An arginine on a loop between two helices stands out in this largely acidic site on AdhR, a bacterial aldehyde stress transcriptional regulator. The rest of the site is mostly helical, with hydrophobic side chains set among the charged ones.

The target sequence is MNIAQVAKQFGLTAATLRYYERVGLIPPVKRKESGIRDYDEEDIKWIEFIKCMRNAGLSIEALIEYTTLFTEGDRTVEARKNILADERQRLIEKRKEIDDTIKRLDTKIDDYDGKLRENEAKLKSRPKTESLHG

The starting design, an 85-residue minibinder, is PSEAEAEALAAEAVNYSLEFFRRANRVLRDPSLSGSEKVARIKRIFEFYLPKILVLKERAPEAVGRVLKRFKRSLAKALKEAESQ

Structure prediction before any mutation:
Amino acid sequence: MNIAQVAKQFGLTAATLRYYERVGLIPPVKRKESGIRDYDEEDIKWIEFIKCMRNAGLSIEALIEYTTLFTEGDRTVEARKNILADERQRLIEKRKEIDDTIKRLDTKIDDYDGKLRENEAKLKSRPKTESLHG
Amino acid sequence: PSEAEAEALAAEAVNYSLEFFRRANRVLRDPSLSGSEKVARIKRIFEFYLPKILVLKERAPEAVGRVLKRFKRSLAKALKEAESQ
């Protein structure tokens, strides 16, 4: 596949795909004799992986380090595992922050419900029938 | 800094960290060096790259800070391996 076809498939720009290769997010892409990038199935799997991990919130620097170490072979397996473990821990910490924010919103919602019930009680303290006798 | 600027600075910092990793591994695999010589050389390589990463951290504290953390851990691991030889 050429770069335009890949960009369309993933909803990316050609500039983004060139950036991915330049910074090391994906391994180097083979070129035809014409000089045009020729993305194969492995390249597509890499792009899919990177896009998925970025959408999940993994940092770009961690993914660059991971990709580069992967291309260096099996002796980097433990280093790569440590990168993923660090990113996992970072996501766990982010999840806790989100949970804490949800709890704060729960309290504010409860306070709002309390104020609403209080306001309703004030309205009911003025009986209509006493005012109208008619 | 913009998100794009922070990402570029983090990528540059990762390149320095990877250069350290590669050079440290070449030292660890050099049979002509003693463990103590390996330790000394790995520390000098680290000291060469550390200020380069620190300059980038000033501009992108969070993204480069994560790189710096792994960079320091890479040193600790390399030194432990060198000392075991």
């Amino acid at each position: 596949m050429n770069i335009a076809q890949v960009a369309k498939q993933f909803g990316l720009t050609a500039a983004t795909l060139r950036y991915y290769e330049r910074v090391g997010l994906i391994p180097p892409v083979k070129r035809k004799e014409s000089g045009i990038r020729d993305y194969d199935e492995e390249d597509i799997k890499w792009i899919e992986f990177i896009k998925c991990m970025r959408n999940a919130g993994l940092s770009i620097e961690a993914l660059i380090e991971y990709t580069t170490l992967f291309t260096e072979g099996d002796r980097t397996v433990e280093a790569r595992k440590n990168i993923l473990a660090d990113e996992r821990q970072r996501l766990i910490e982010k999840r806790k922050e989100i949970d804490d924010t949800i709890k704060r919103l729960d309290t504010k919602i409860d306070d709002y419900d309390g104020k609403l019930r209080e306001n309703e009680a004030k309205l009911k303290s003025r009986p209509k029938t006493e005012s109208l006798h008619g | 800094p913009s998100e794009a600027e922070a990402e570029a600075l983090a990528a540059e910092a990762v390149n320095y960290s990877l250069e350290f990793f590669r050079r440290a591994n070449r030292v660890l695999r050099d049979p002509s060096l003693s463990g103590s010589e390996k330790v000394a050389r790995i520390k000098r390589i680290f000291e060469f790259y550390l200020p380069k990463i620190l300059v980038l951290k000033e501009r992108a504290p969070e993204a480069v800070g994560r790189v710096l953390k792994r960079f320091k851990r890479s040193l600790a691991k390399a030194l432990k391996e060198a000392e075991s030889q």

The binder meets AdhR with its first and third helices. Each variant is made from the best design so far, called the reference, and compared with it. All structures and binding effects here come from computation rather than measurement.

Does V14H sacrifice binding strength? Yes, predicted strength drops. V14, on the binder's first helix, rests against the target's E61, I64 and E65. With histidine there, the binder cannot be placed reliably on the target, so a larger, more polar ring probably fits this spot poorly.

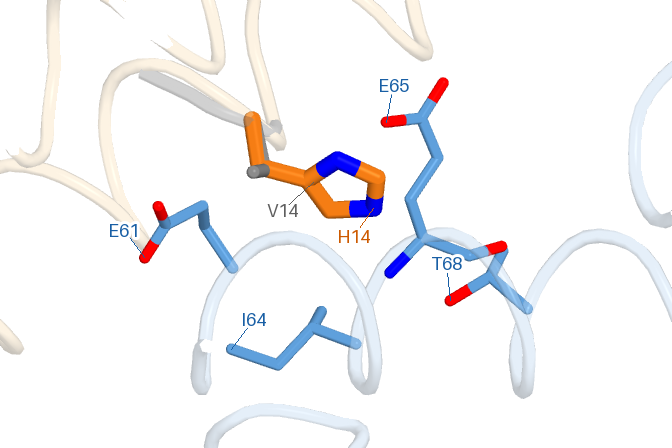
V14H laid onto the reference pose, with the old side chain in gray, the new one in orange, and target residues E61, I64, E65 and T68 in blue. In every panel, a dashed line is a polar contact in that particular model; a bond that most other predictions lack is treated as absent in the text.

What does R22V do to binding? It weakens predicted binding. In the starting design, R22 on the first helix forms a salt bridge with the target's E72. Valine is short and nonpolar, and the variant has no dependable pose. Losing a long polar side chain beside E72 may be the cause.

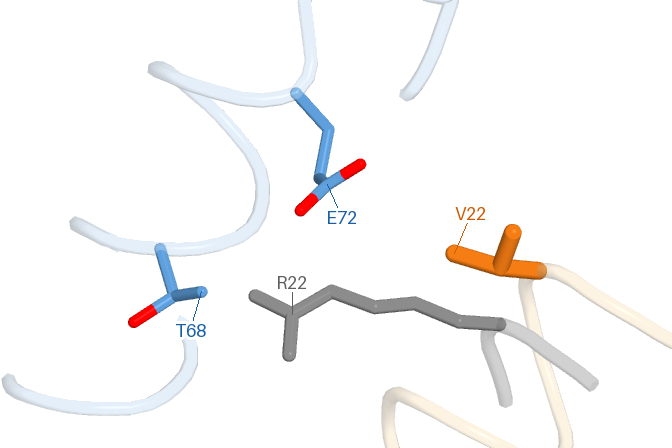
R22V beside the target's T68 and E72.

Would you agree that the R66H variant binds better than the reference? The prediction disagrees: it binds worse. R66, on the third helix, pairs with the target's E61 and lies against its R90, despite the two arginines' shared charge. Histidine may lack the reach for these contacts, though the variant's placement is too uncertain to tell.

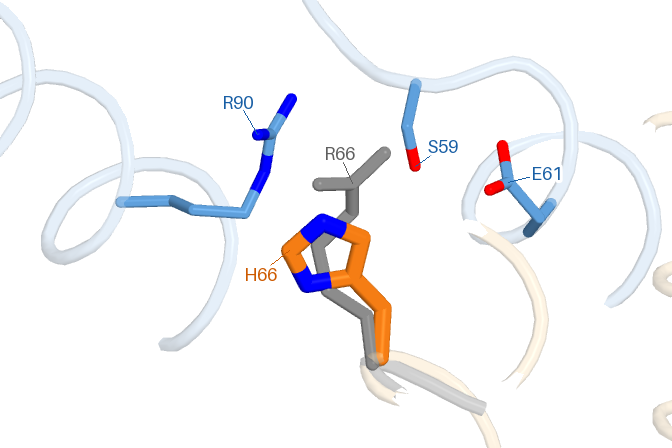
R66H with the target's S59, E61 and R90.

Is the A10Y variant worse at binding than the reference? Yes, it is computed to be worse. The small A10 on the first helix sits against the target's E61. No convincing complex emerges with tyrosine, which suggests too little room for an aromatic ring.

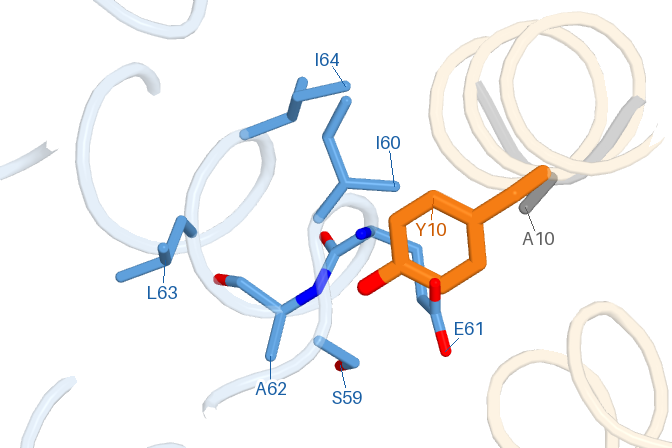
A10Y laid onto the reference pose, alongside target residues S59 through I64.

Would A10R, R22M and R73N together count as affinity maturation? No, they erode predicted affinity. They put a long side chain beside the target's E61 and remove the arginines that pair with its E72 and D86. The resulting pose is uncertain, and the loss cannot be assigned to any one edit.

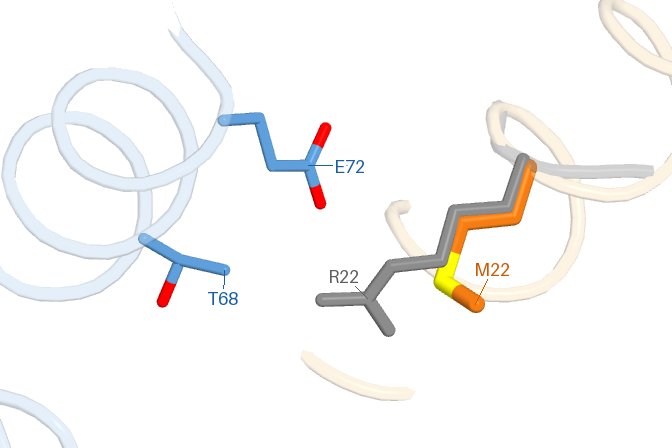
R22M laid onto the reference pose, near the target's T68 and E72.

Does the A63R variant retain, exceed or fall short of the reference's binding? It is predicted to exceed it. A63, on the third helix, only grazes the target's E61, while arginine reaches it to form a salt bridge. That apparently outweighs sitting near the target's positive R54. Elsewhere, the binder's F21 gains contact with the target's E72, and its N25 forms a hydrogen bond to the target's loop arginine, R75. This variant becomes the reference.

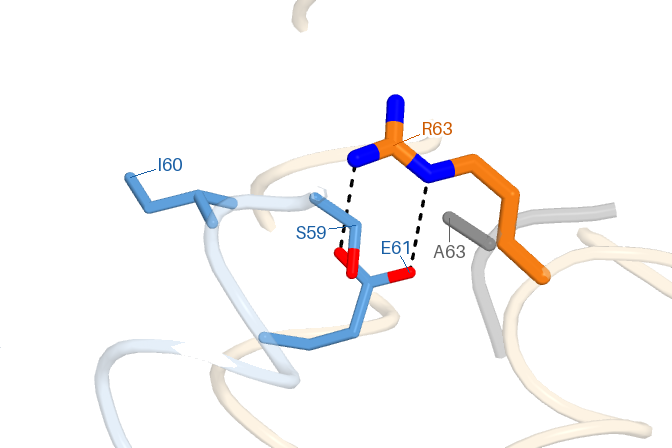
A63R with the target's S59, I60 and E61.

Does R66Q give up binding strength? Yes, modelled binding is weaker. In the current reference, the binder's R66 has no bridge to the target's E61 but still lies against R90. Glutamine removes the like-charge pairing, yet makes no consistent contact with the target. Together with the histidine result, this suggests that arginine's long side chain is worth more here than the repulsion costs.

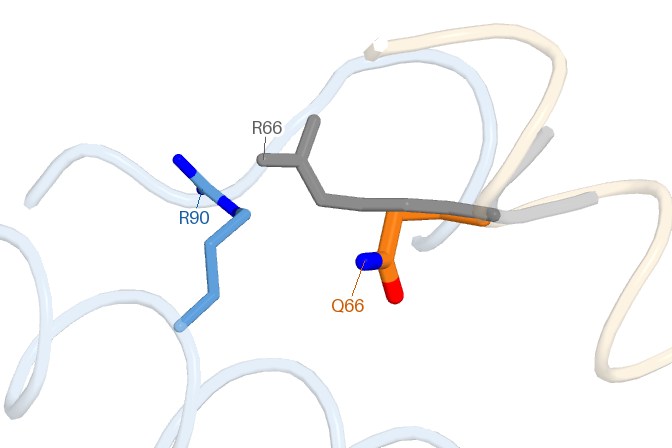
R66Q next to the target's R90.

How does N25V affect binding? It strengthens binding in the prediction. On the first helix, asparagine's hydrogen bond to the target's R75 gives way to valine packing against the same residue, and the binder's R70 adds packing against the target's E65. Arginine has a hydrocarbon stem below its charged tip, which may make a small nonpolar neighbor a good match. N25V is carried forward.

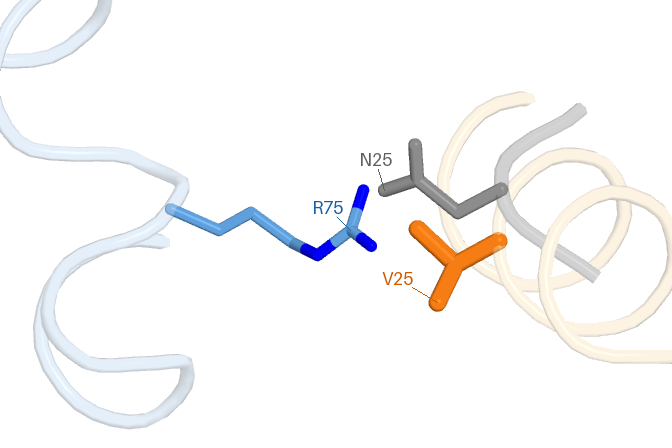
N25V beside the target's R75.

Is it fair to call the L18N variant a better binder than the reference? No, it is predicted to bind far worse. L18 sits midway along the first helix, touching the target's E65, T68 and L69. Asparagine keeps only T68, to which it also forms a hydrogen bond. The binder's R22 and R29 gain polar contacts with the target's T68 and E72, while its R70 loses the target's I83. The new polar contacts seem a poor trade for leucine's hydrophobic packing.

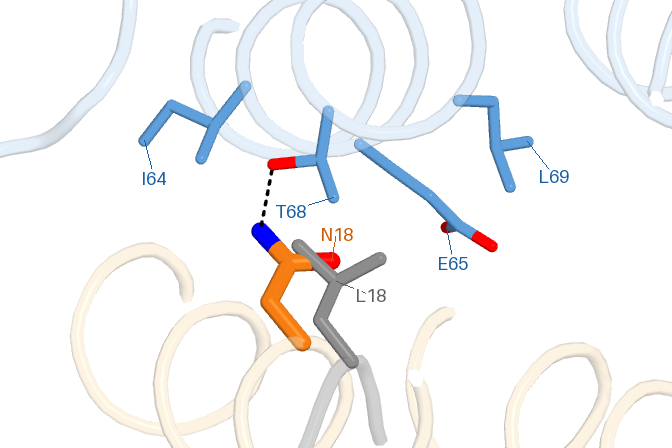
L18N among the target's I64, E65, T68 and L69.

Is a variant carrying V25Y, R70K and E81Y worse at binding than the reference? Yes, far worse by computation. In the reference, the binder's V25 touches the target's R75 and its E81 pairs with that arginine, while its R70 bridges the target's E65 and D86 and rests on I83. Changing all three leaves no trustworthy pose, and their separate effects are unknown.

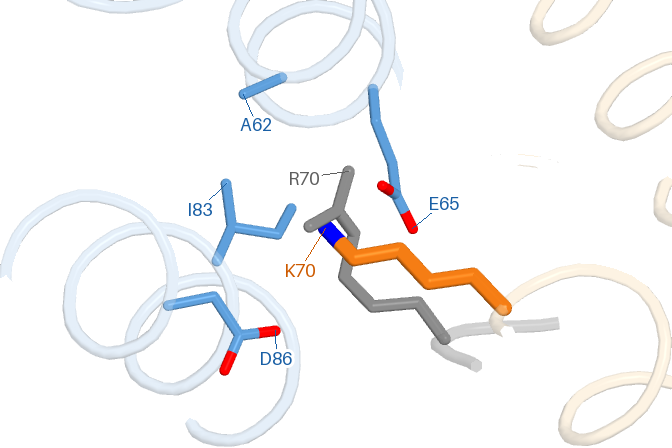
R70K with the target's A62, E65, I83 and D86.

Would R29D be considered an affinity-maturing edit? Yes, predicted affinity rises. R29 on the first helix holds a positive charge close to the target's R75, and aspartate turns that likely repulsion into a salt bridge. Unlike the binder's R66, this arginine has no packing contact to lose, which may be why it can be replaced. R29D joins the reference.

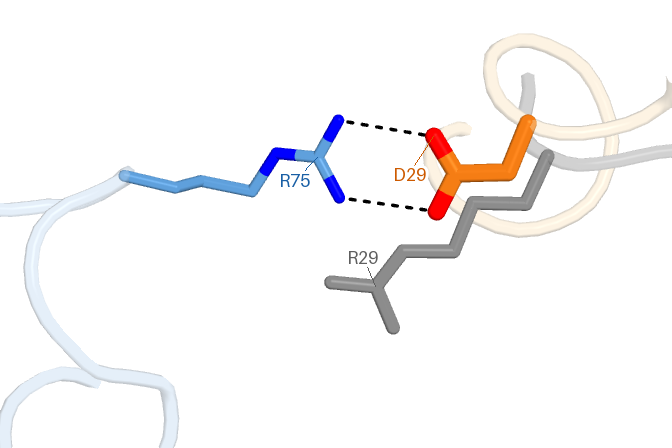
R29D beside the target's R75.

With F21Y, V25N and K77A, does the design retain, exceed or fall short of the reference's binding? It falls far short in the prediction. Tyrosine at binder position 21 keeps the target's L69 and T76 but loses E72. Asparagine at 25 still touches the target's R75, and alanine at 77 gives up faint contacts with R75 and E78. V25N undoes an earlier gain, but these small contact changes do not readily explain so large a drop.

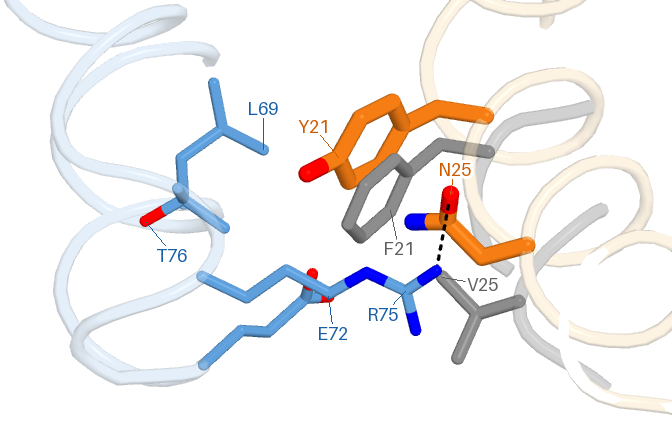
F21Y and V25N with the target's L69, E72, R75 and T76.

Does L18K cost binding strength? Yes, the computed loss is large. Of leucine's three target partners, E65, T68 and L69, lysine keeps only T68, and it forms no salt bridge with the nearby glutamate. Asparagine loses the same two contacts, so this position appears to need a hydrophobic side chain.

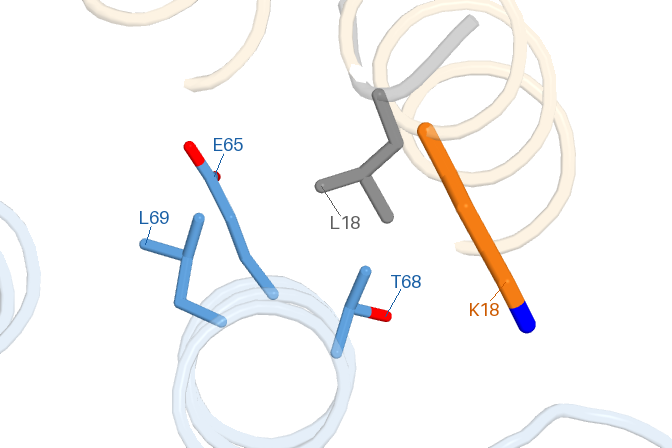
L18K with the target's E65, T68 and L69.

What does E7Y do to binding? It greatly weakens predicted binding. E7, near the start of the first helix, forms a salt bridge with the target's R54 and leans on I60. Tyrosine swaps that charge for bulk, and the binder no longer takes a clear position. The charge pair plausibly anchors this end of the helix.

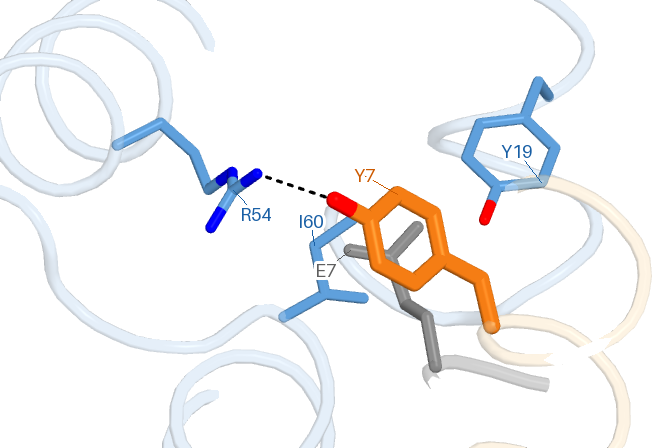
E7Y near the target's Y19, R54 and I60.

Would you agree that A11I, F21Y and R22Q together make a better binder than the reference? The prediction agrees: this variant binds better. The binder's A11 only brushes the target's E61 and I64, whereas isoleucine settles against I60 and I64. Tyrosine at 21 keeps phenylalanine's target partners L69, E72 and T76. The binder's R22 has by now lost its salt bridge and only skims T68 and E72, as does glutamine. The added hydrophobic packing is a plausible source of the gain, but no variant isolates it. All three edits are kept.

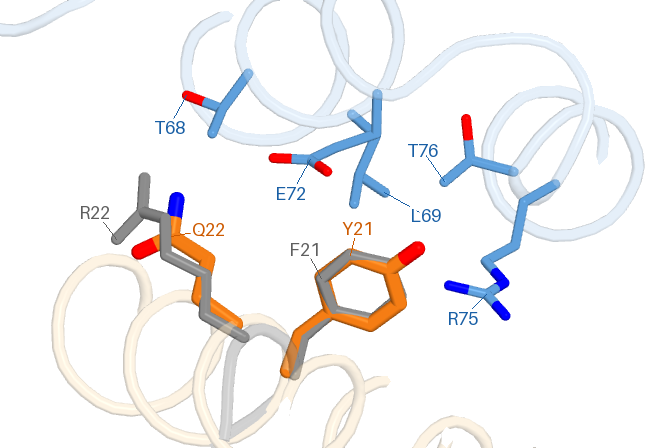
F21Y and R22Q with the target's T68, L69, E72, R75 and T76.

Is the I11M variant worse at binding than the reference? No, their predicted binding is comparable. Methionine keeps the target's I60 and I64 and also reaches V23, with no clear benefit from the extra contact. Either hydrophobic side chain seems to suit this patch, and the reference keeps isoleucine.

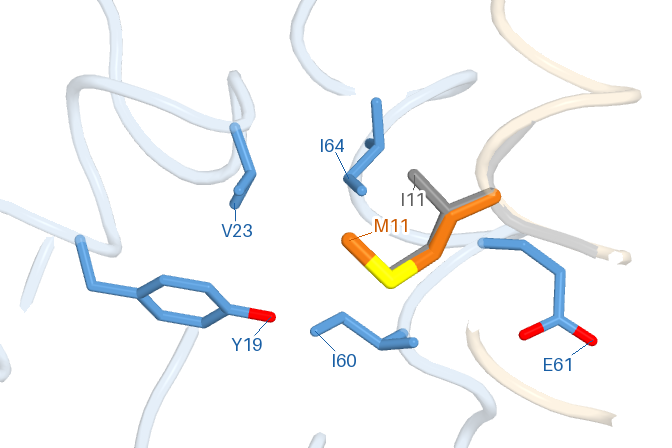
I11M among the target's Y19, V23, I60, E61 and I64.

Would R70Y mature affinity? No, it lowers expected affinity. On the third helix, tyrosine preserves arginine's packing against the target's E65, I83 and D86 but loses the salt bridges to both acids. Elsewhere, the binder's R66 and K69 gain bridges to the target's E61 and D86, and its V67 picks up contact with E61. These apparently do not make up for a positive charge placed between two acids, so R70 stays.

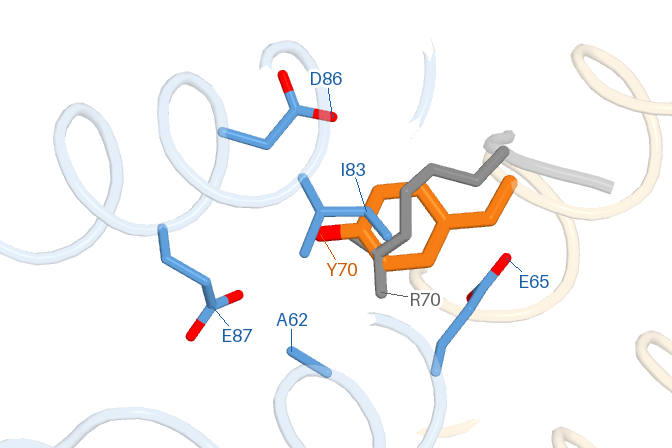
R70Y with the target's A62, E65, I83, D86 and E87.

The best design of the series carries A11I, F21Y, R22Q, N25V, R29D and A63R. It is predicted to bind far better than the start, and its interface is modelled with confidence.

Its sequence is PSEAEAEALAIEAVNYSLEFYQRAVRVLDDPSLSGSEKVARIKRIFEFYLPKILVLKERAPERVGRVLKRFKRSLAKALKEAESQ

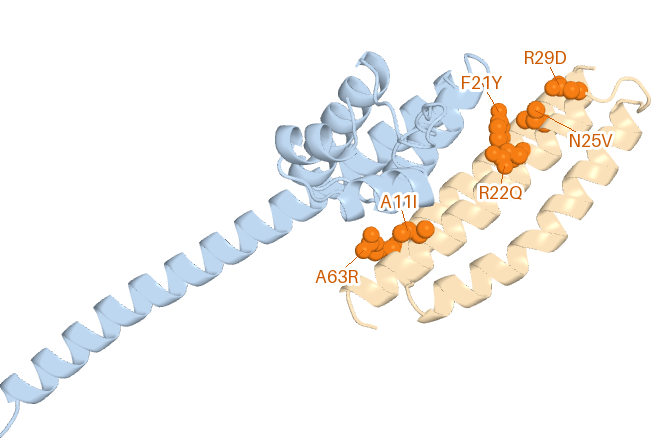
The whole final complex, with the target in pale blue, the binder in pale orange and the side chains that differ from the start as orange spheres.

Against AdhR, the predictions favor a hydrophobic stripe along the binder's first helix, with an acid at each end. The stripe has a small alanine at 10, isoleucine or methionine at 11, valine at 14, leucine at 18 and an aromatic ring at 21, together covering the target's I60, I64, T68 and L69 and the neighboring glutamates. At one end, the binder's E7 pairs with the target's R54. At the other, the target's R75 is met by valine at 25 and acids at 29 and, from the third helix, 81.

Elsewhere on the third helix, the predictions favor arginines: at 63 for the target's E61, at 70 for E65 and D86, and at 66 for packing against R90. The binder's R73 also pairs with D86, though it is never edited alone. The things to avoid are bulky rings at 7, 10 and 14, polar or charged side chains at 18, a positive charge at 29, and shorter or neutral replacements for the arginines at 66 and 70.